# Redesigning a nanobody against a RodZ-like domain

The target is the cytoskeleton protein RodZ-like C-terminal domain-containing protein from Rhodospirillaceae.

Target sequence: MLAAQGEARVVLRATSDSWILLRRNGALVVRRLLRKGDVYAVPDAEGLTLSVNESGGVEVYVDGRRASGGGGRNGIHLDPNRLKSGH

Starting nanobody, numbered sequentially rather than by an antibody scheme: QVQLVESGGGLAKPGGSLRLSCVATGTVGRILFMGWYRQAPGKDRELVAEISSDGSTLYADSVKGRFTISRDDAKNAVYLQMSDLKSEDTAVYYCNIVIYGSRGGRRFLYYYWGQGTRVTVSS

Every structure and every effect on binding described here comes from computation, not experiment.

## 1. Mutant L109V

With L109V, would the binder be expected to hold the target more firmly?

Yes, more firmly in the prediction, and this mutant becomes the parent sequence for further changes. In CDR3, Leu109 lies against target Val11 and Ala41. Valine keeps the Ala41 contact, and its backbone hydrogen bond moves from target Gln5 to Gly6. The shorter side chain may let the loop settle better.

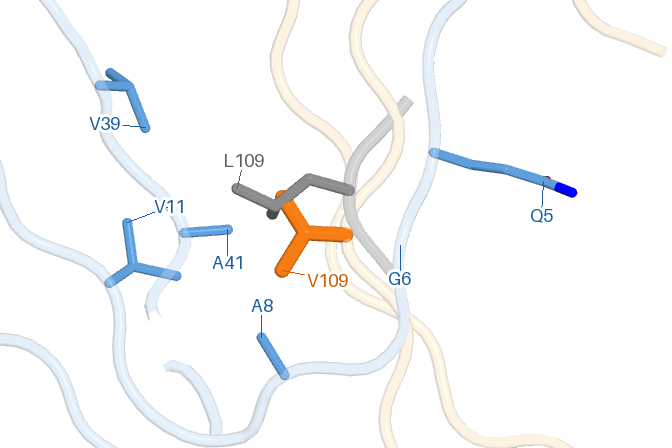
L109V, with the old side chain gray, the new one orange and target residues, including Gln5, Gly6, Val11 and Ala41, blue. Here and below, any dashes link polar atoms that lie close in one sampled model; some don't hold up in repeat predictions, and the text doesn't count them.

## 2. Mutant L32F+R107T

Is L32F+R107T predicted to give a stronger binder, a weaker binder or no change?

A much weaker predicted binder, so the parent sequence stays. Leu32 in CDR1 touches target Tyr61 and Gly64, while Arg107 in CDR3 meets target Ala8 and Arg9 and forms a salt bridge with Asp63. The mutant cannot be placed reliably on the target, so contacts cannot show which change is responsible.

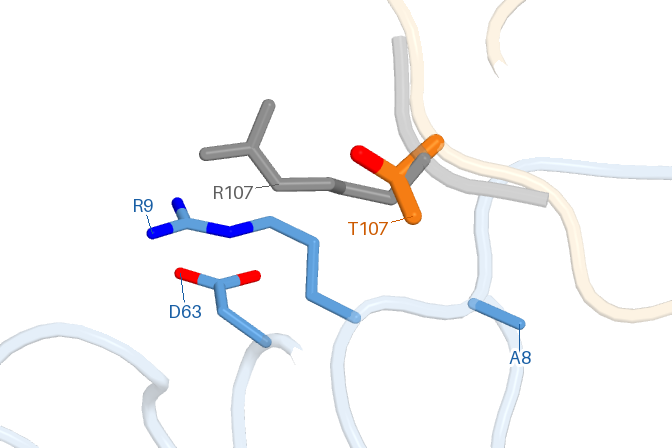
R107T beside target Ala8, Arg9 and Asp63.

## 3. Mutant F33E+L58D

Briefly, what does F33E+L58D do to modelled binding?

It greatly impairs modelled binding and is discarded. Phe33 in CDR1 rests on target Arg13, Val39 and Tyr61, and Leu58 in CDR2 on target Arg13 and Thr15. No dependable complex emerges. Burying two carboxylates in place of hydrophobic groups is probably costly, even beside an arginine.

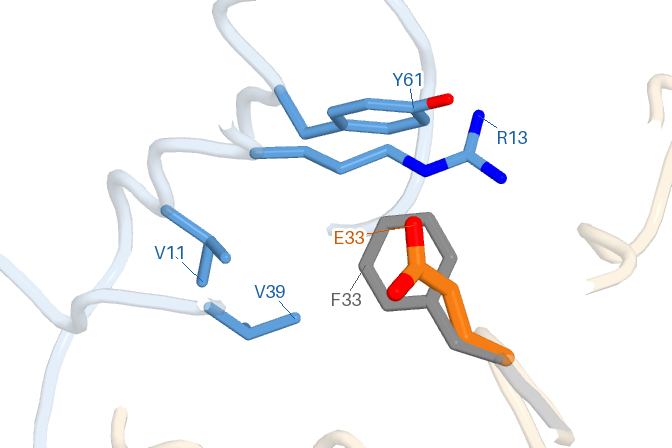
F33E overlaid on the parent's pose, with target Val11, Arg13, Val39 and Tyr61.

## 4. Mutant Y111D

True or false: Y111D and the parent sequence are predicted to bind about equally?

False; the mutant is predicted to bind better and becomes the parent sequence. Tyr111 in CDR3 contacts target Ala4, Val39 and Ala41, whereas aspartate touches target Leu2 and hydrogen-bonds to Gln5. Framework Tyr37 also gains a hydrogen bond to target Met1. A better fit to the target's N-terminal segment may outweigh the lost aromatic contacts.

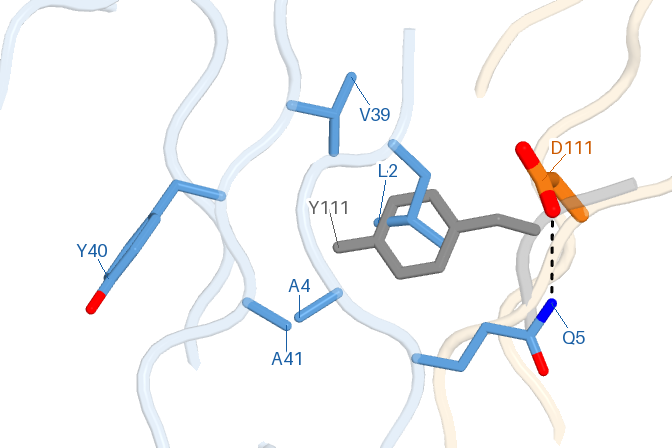
Y111D among target Leu2, Ala4, Gln5, Val39 and Ala41.

## 5. Mutant S56E+D111V

Would S56E+D111V tighten the binder's modelled hold?

No, the predicted hold is far looser, and neither change is kept. In CDR2, Ser56 hydrogen-bonds to target Arg13; glutamate instead pairs with target Arg66 but approaches the like charge of target Glu59. Binder Asp54 loses its own bridge to that arginine. Val111 trades target Leu2 and Gln5 for Ala3, so either change could do the damage.

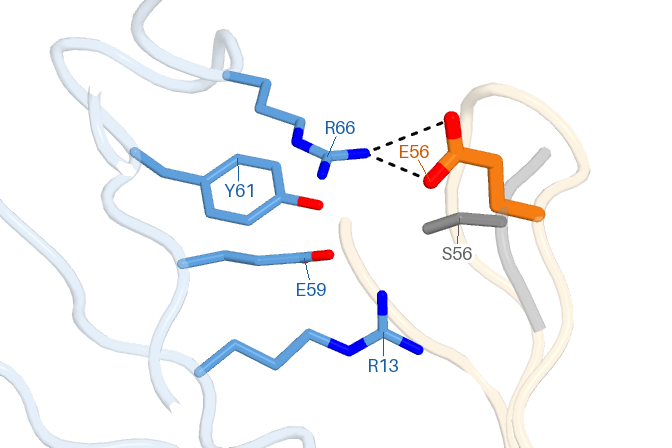
S56E with target Arg13, Glu59, Tyr61 and Arg66.

## 6. Mutant R107P

Where does the prediction put R107P: stronger, weaker or unchanged?

Predicted binding is much weaker, so Arg107 stays. Proline still touches target Arg9, but the backbone hydrogen bond to target Ala8 disappears, as do several contacts elsewhere. Proline has no amide hydrogen and restricts the backbone, which probably disrupts the pairing of CDR3 with the target.

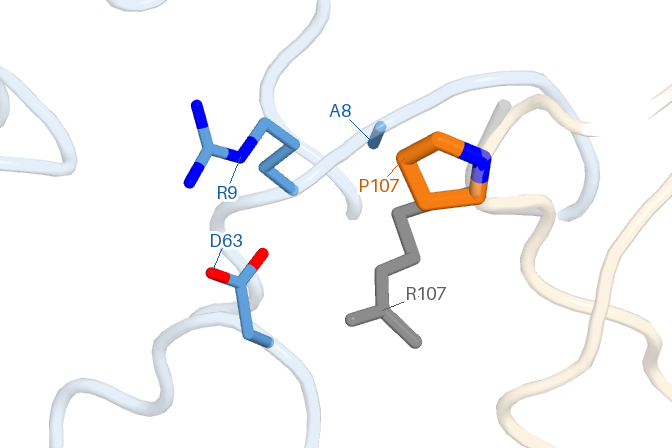
R107P next to target Ala8, Arg9 and Asp63.

## 7. Mutant Y59H+D111S

In short, how does Y59H+D111S affect computed binding?

It has essentially no computed effect, and the parent sequence stands. Position 59 in CDR2 reaches target Lys36 through its backbone, which histidine can do as well as tyrosine. Ser111 keeps the contact with target Leu2 and bonds to Gln5 through its own backbone, suggesting that a negative charge is unnecessary here.

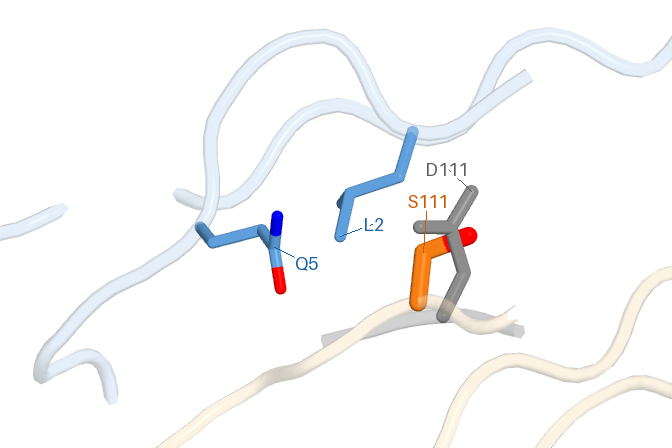
D111S beside target Leu2 and Gln5.

## 8. Mutant F33L+R107D

F33L+R107D roughly matches the parent sequence in predicted binding: true or false?

False; it is predicted to bind far worse and is dropped. Leucine removes the binder's ring from target Arg13, Val39 and Tyr61, and Asp107 might be repelled by target Asp63. Without a trustworthy model of the complex, both explanations remain conjecture.

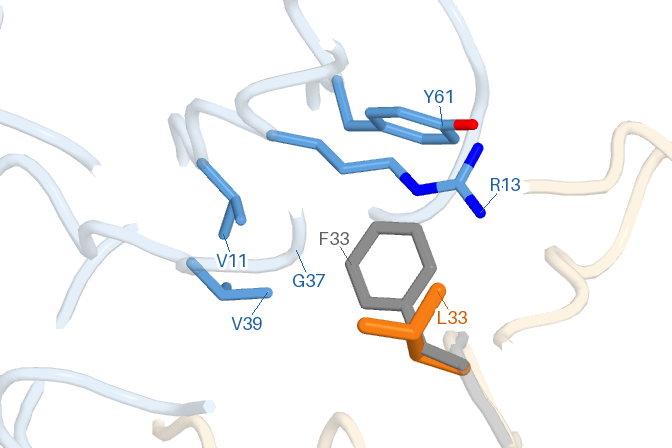
F33L superimposed on the parent's pose, with target Arg13, Val39 and Tyr61.

## 9. Mutant F33W+S52R

Would a binder carrying F33W+S52R be expected to grip more firmly?

No, far less firmly by prediction, so the parent sequence remains. Ser52 in CDR2 only grazes target Arg13 and Tyr61, which binder Phe33 also contacts. Enlarging both residues may crowd this patch while adding positive charge near target Arg13, though the mutant's placement is too uncertain to tell.

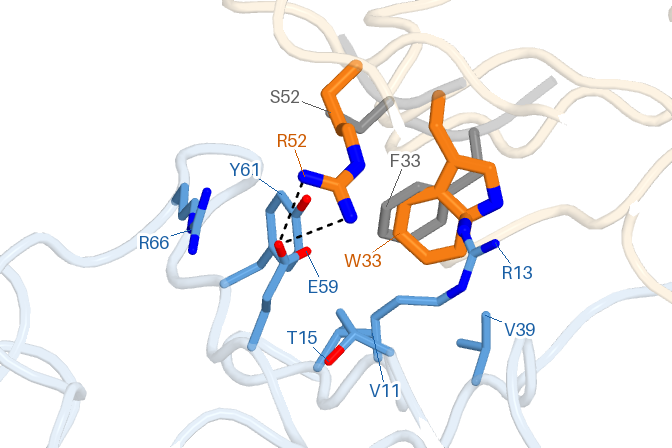
F33W+S52R with target Arg13, Val39, Glu59, Tyr61 and Arg66.

## 10. Mutant E50G+R106S

Stronger, weaker or no change: which is predicted for E50G+R106S?

Much weaker binding is predicted, and the pair is set aside. Glycine removes the salt bridge from CDR2 Glu50 to target Arg13, and binder Ser56 loses its hydrogen bond to that arginine. In CDR3, Ser106 replaces a salt bridge to target Glu7 with a hydrogen bond. Leaving target Arg13 without these partners seems the larger cost, although neither change is tested alone.

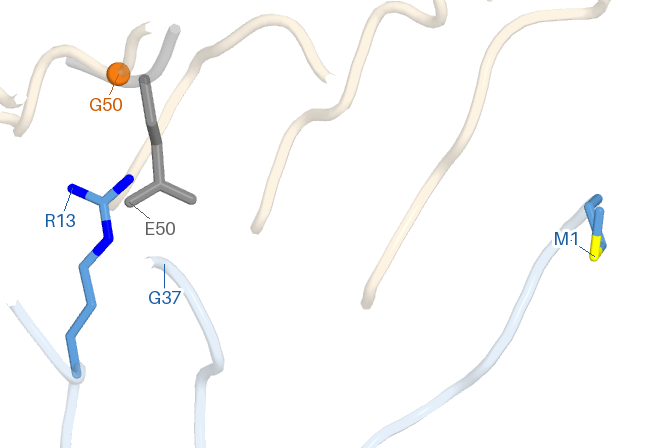
E50G with target Met1, Arg13 and Gly37.

## 11. Mutant Y100F+F108Y

What is the expected effect of Y100F+F108Y on binding?

It improves predicted binding, and both CDR3 changes enter the parent sequence. Phe100 gives up a hydrogen bond to target Asp63 but still lies against Asp63 and Gly64, now also reaching Arg9. Tyr108 adds target Gln5 to the existing Gly6 and Glu7 contacts. Broader packing by either ring could explain the gain.

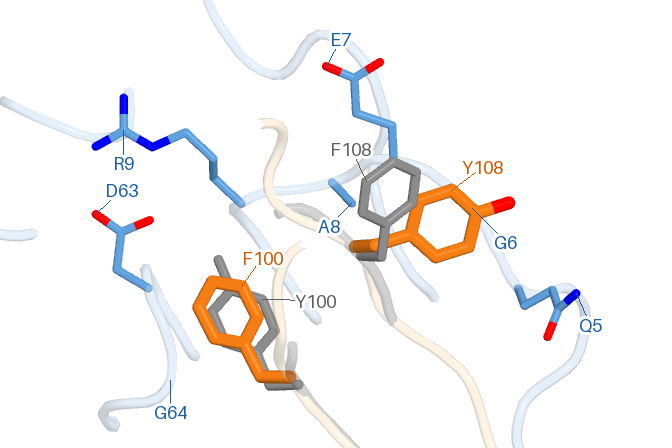
Y100F+F108Y alongside target Gln5, Gly6, Glu7, Arg9, Asp63 and Gly64.

## 12. Mutant V109F

Is it true that V109F and the parent sequence bind about equally in the model?

No; the mutant's modelled binding is far worse, and Val109 stays. Valine fits against target Leu2, Val11 and Ala41. Phenylalanine keeps the backbone bond to target Gly6 but leaves Ala41 and spreads onto Ala8, Arg9 and Val10. Despite touching more of the target, the ring may be too bulky for this site.

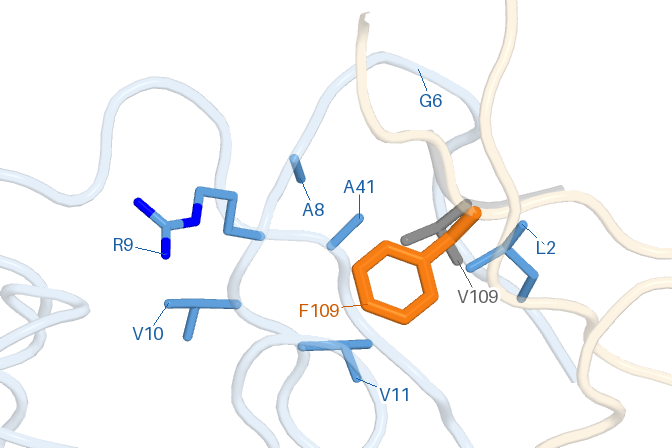
V109F among target Leu2, Ala8, Arg9, Val10, Val11 and Ala41.

## 13. Mutant F33N

Would F33N give a firmer predicted hold on the target?

No, the predicted hold is much weaker, and Phe33 is retained. No convincing bound arrangement is found. Small, polar asparagine probably cannot replace the ring's packing against target Arg13, Val39 and Tyr61. This lone change also suggests that losing Phe33 contributes to the earlier results for pairs that replace it.

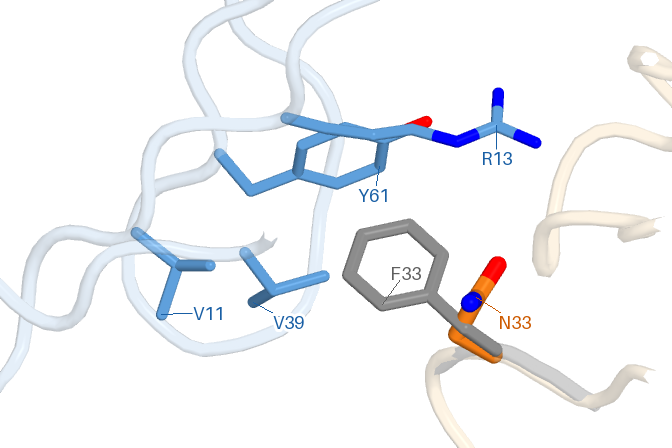
F33N laid over the parent's pose, with target Val11, Arg13, Val39 and Tyr61.

## 14. Mutant S52A+R107A

Does S52A+R107A belong with the stronger, weaker or unchanged predicted binders?

It is a stronger predicted binder and becomes the parent sequence. Ala52 loses serine's hydrogen bond to target Tyr61 and only brushes the surface. Ala107 preserves both the backbone bond to target Ala8 and the contact with Arg9. The contacts do not explain the gain, though removing positive charge beside target Arg9 may help.

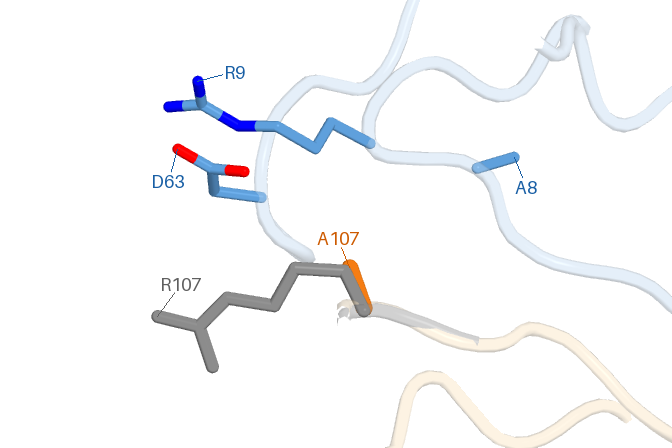
R107A near target Ala8, Arg9 and Asp63.

## 15. Mutant D54Y

Briefly, what does D54Y mean for predicted binding?

No real effect is predicted, so Asp54 stays. This CDR2 residue exchanges its salt bridge with target Arg66 for packing against Tyr61 and Arg66. Elsewhere, binder Leu58 gains contact with target Lys36, while binder Arg30 loses its hydrogen bond to target Gly64. Gains and losses appear to cancel.

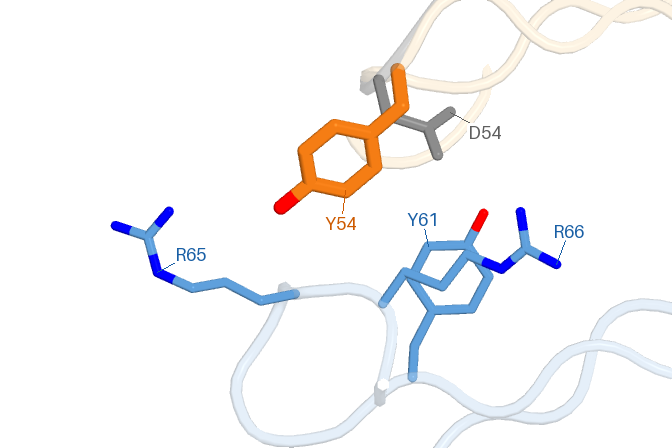
D54Y beside target Tyr61, Arg65 and Arg66.

## 16. Mutant V109L

True or false: V109L leaves computed binding about level with the parent sequence?

False; computed binding is far worse, and valine is kept. Restoring leucine adds a contact with target Ala8 but breaks the backbone bond to Gly6. Binder Phe100 and Tyr108 also lose touch with target Arg9 and Gln5, respectively. Extra bulk here seems to displace the surrounding loop.

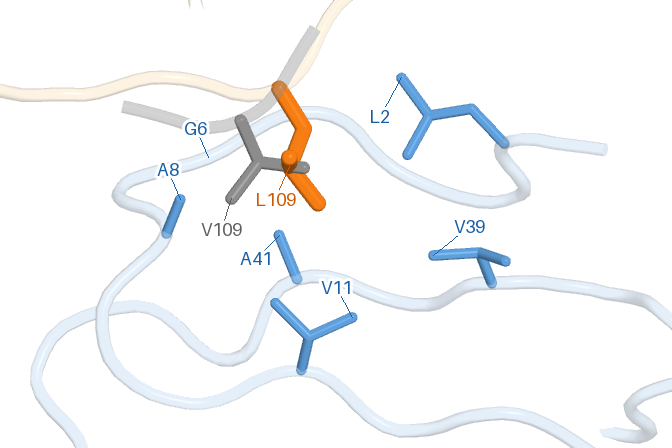
V109L with target Leu2, Gly6, Ala8, Val11 and Ala41.

## 17. Mutant R30H+R106S

With R30H+R106S, would the modelled binder hold on more firmly?

No, about as firmly as before in the model, and the parent sequence stands. His30 in CDR1 keeps the hydrogen bond to target Gly64 and avoids arginine's like-charge approach to target Arg65. Ser106 still touches target Glu7, without the salt bridge. That tolerance points toward E50G as the main problem in E50G+R106S.

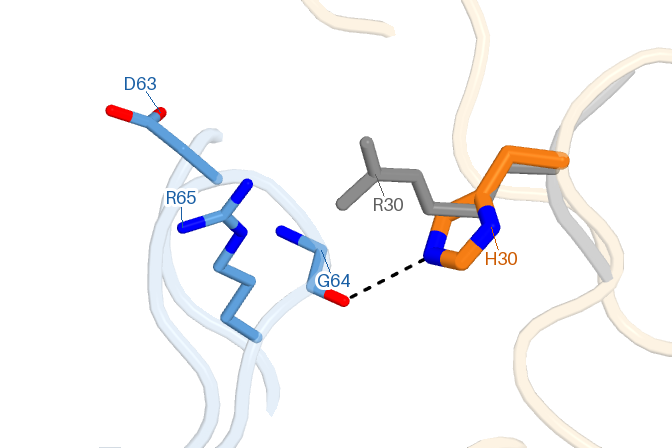
R30H next to target Asp63, Gly64 and Arg65.

## 18. Mutant T57S

How should T57S be classed by predicted binding: stronger, weaker or no change?

No appreciable change is predicted, and it is not carried forward. Threonine and serine at this CDR2 position both make only glancing contact with target Arg13, so the missing methyl group probably matters little.

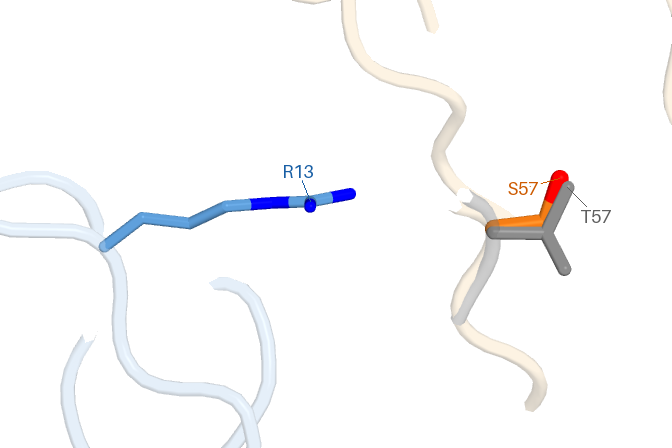
T57S beside target Arg13.

## What this target wants from a binder

The best design carries S52A+Y100F+R107A+F108Y+L109V+Y111D and is predicted to bind far better than the starting nanobody, with a confidently modelled interface.

Final sequence: QVQLVESGGGLAKPGGSLRLSCVATGTVGRILFMGWYRQAPGKDRELVAEIASDGSTLYADSVKGRFTISRDDAKNAVYLQMSDLKSEDTAVYYCNIVIFGSRGGRAYVYDYWGQGTRVTVSS

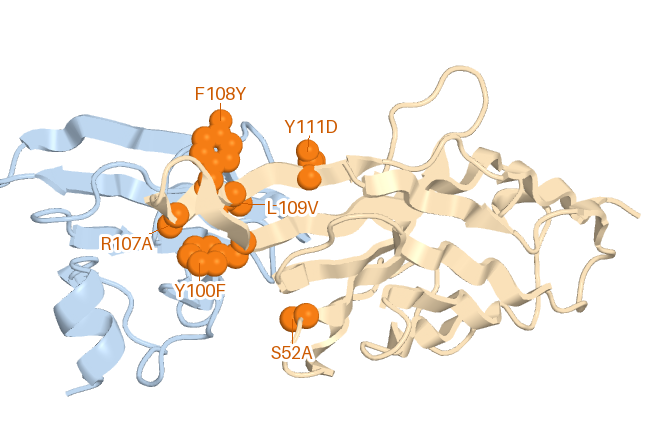
The whole final complex, with the target pale blue, the binder pale orange and side chains that differ from the start as orange spheres.

On the target's strands, the predictions favor phenylalanine at binder position 33, against target Arg13, Val39 and Tyr61. They also favor keeping binder Glu50 and Ser56 as polar partners for that arginine, hydrophobic Leu58 beside it and a small residue at 52, although this evidence comes from paired changes.

Along the target's N-terminal segment, they favor CDR3 backbone hydrogen bonds to target Gly6 and Ala8. Compact valine suits binder position 109, alanine suffices at 107, and a small polar residue such as aspartate or serine suits 111. Binder Phe100 and Tyr108 are favored as a pair, while positions 30, 54, 57, 59 and 106 tolerate some variation.

The predictions argue against replacing binder Phe33, enlarging Val109, putting proline at 107 or stripping target Arg13 of its partners.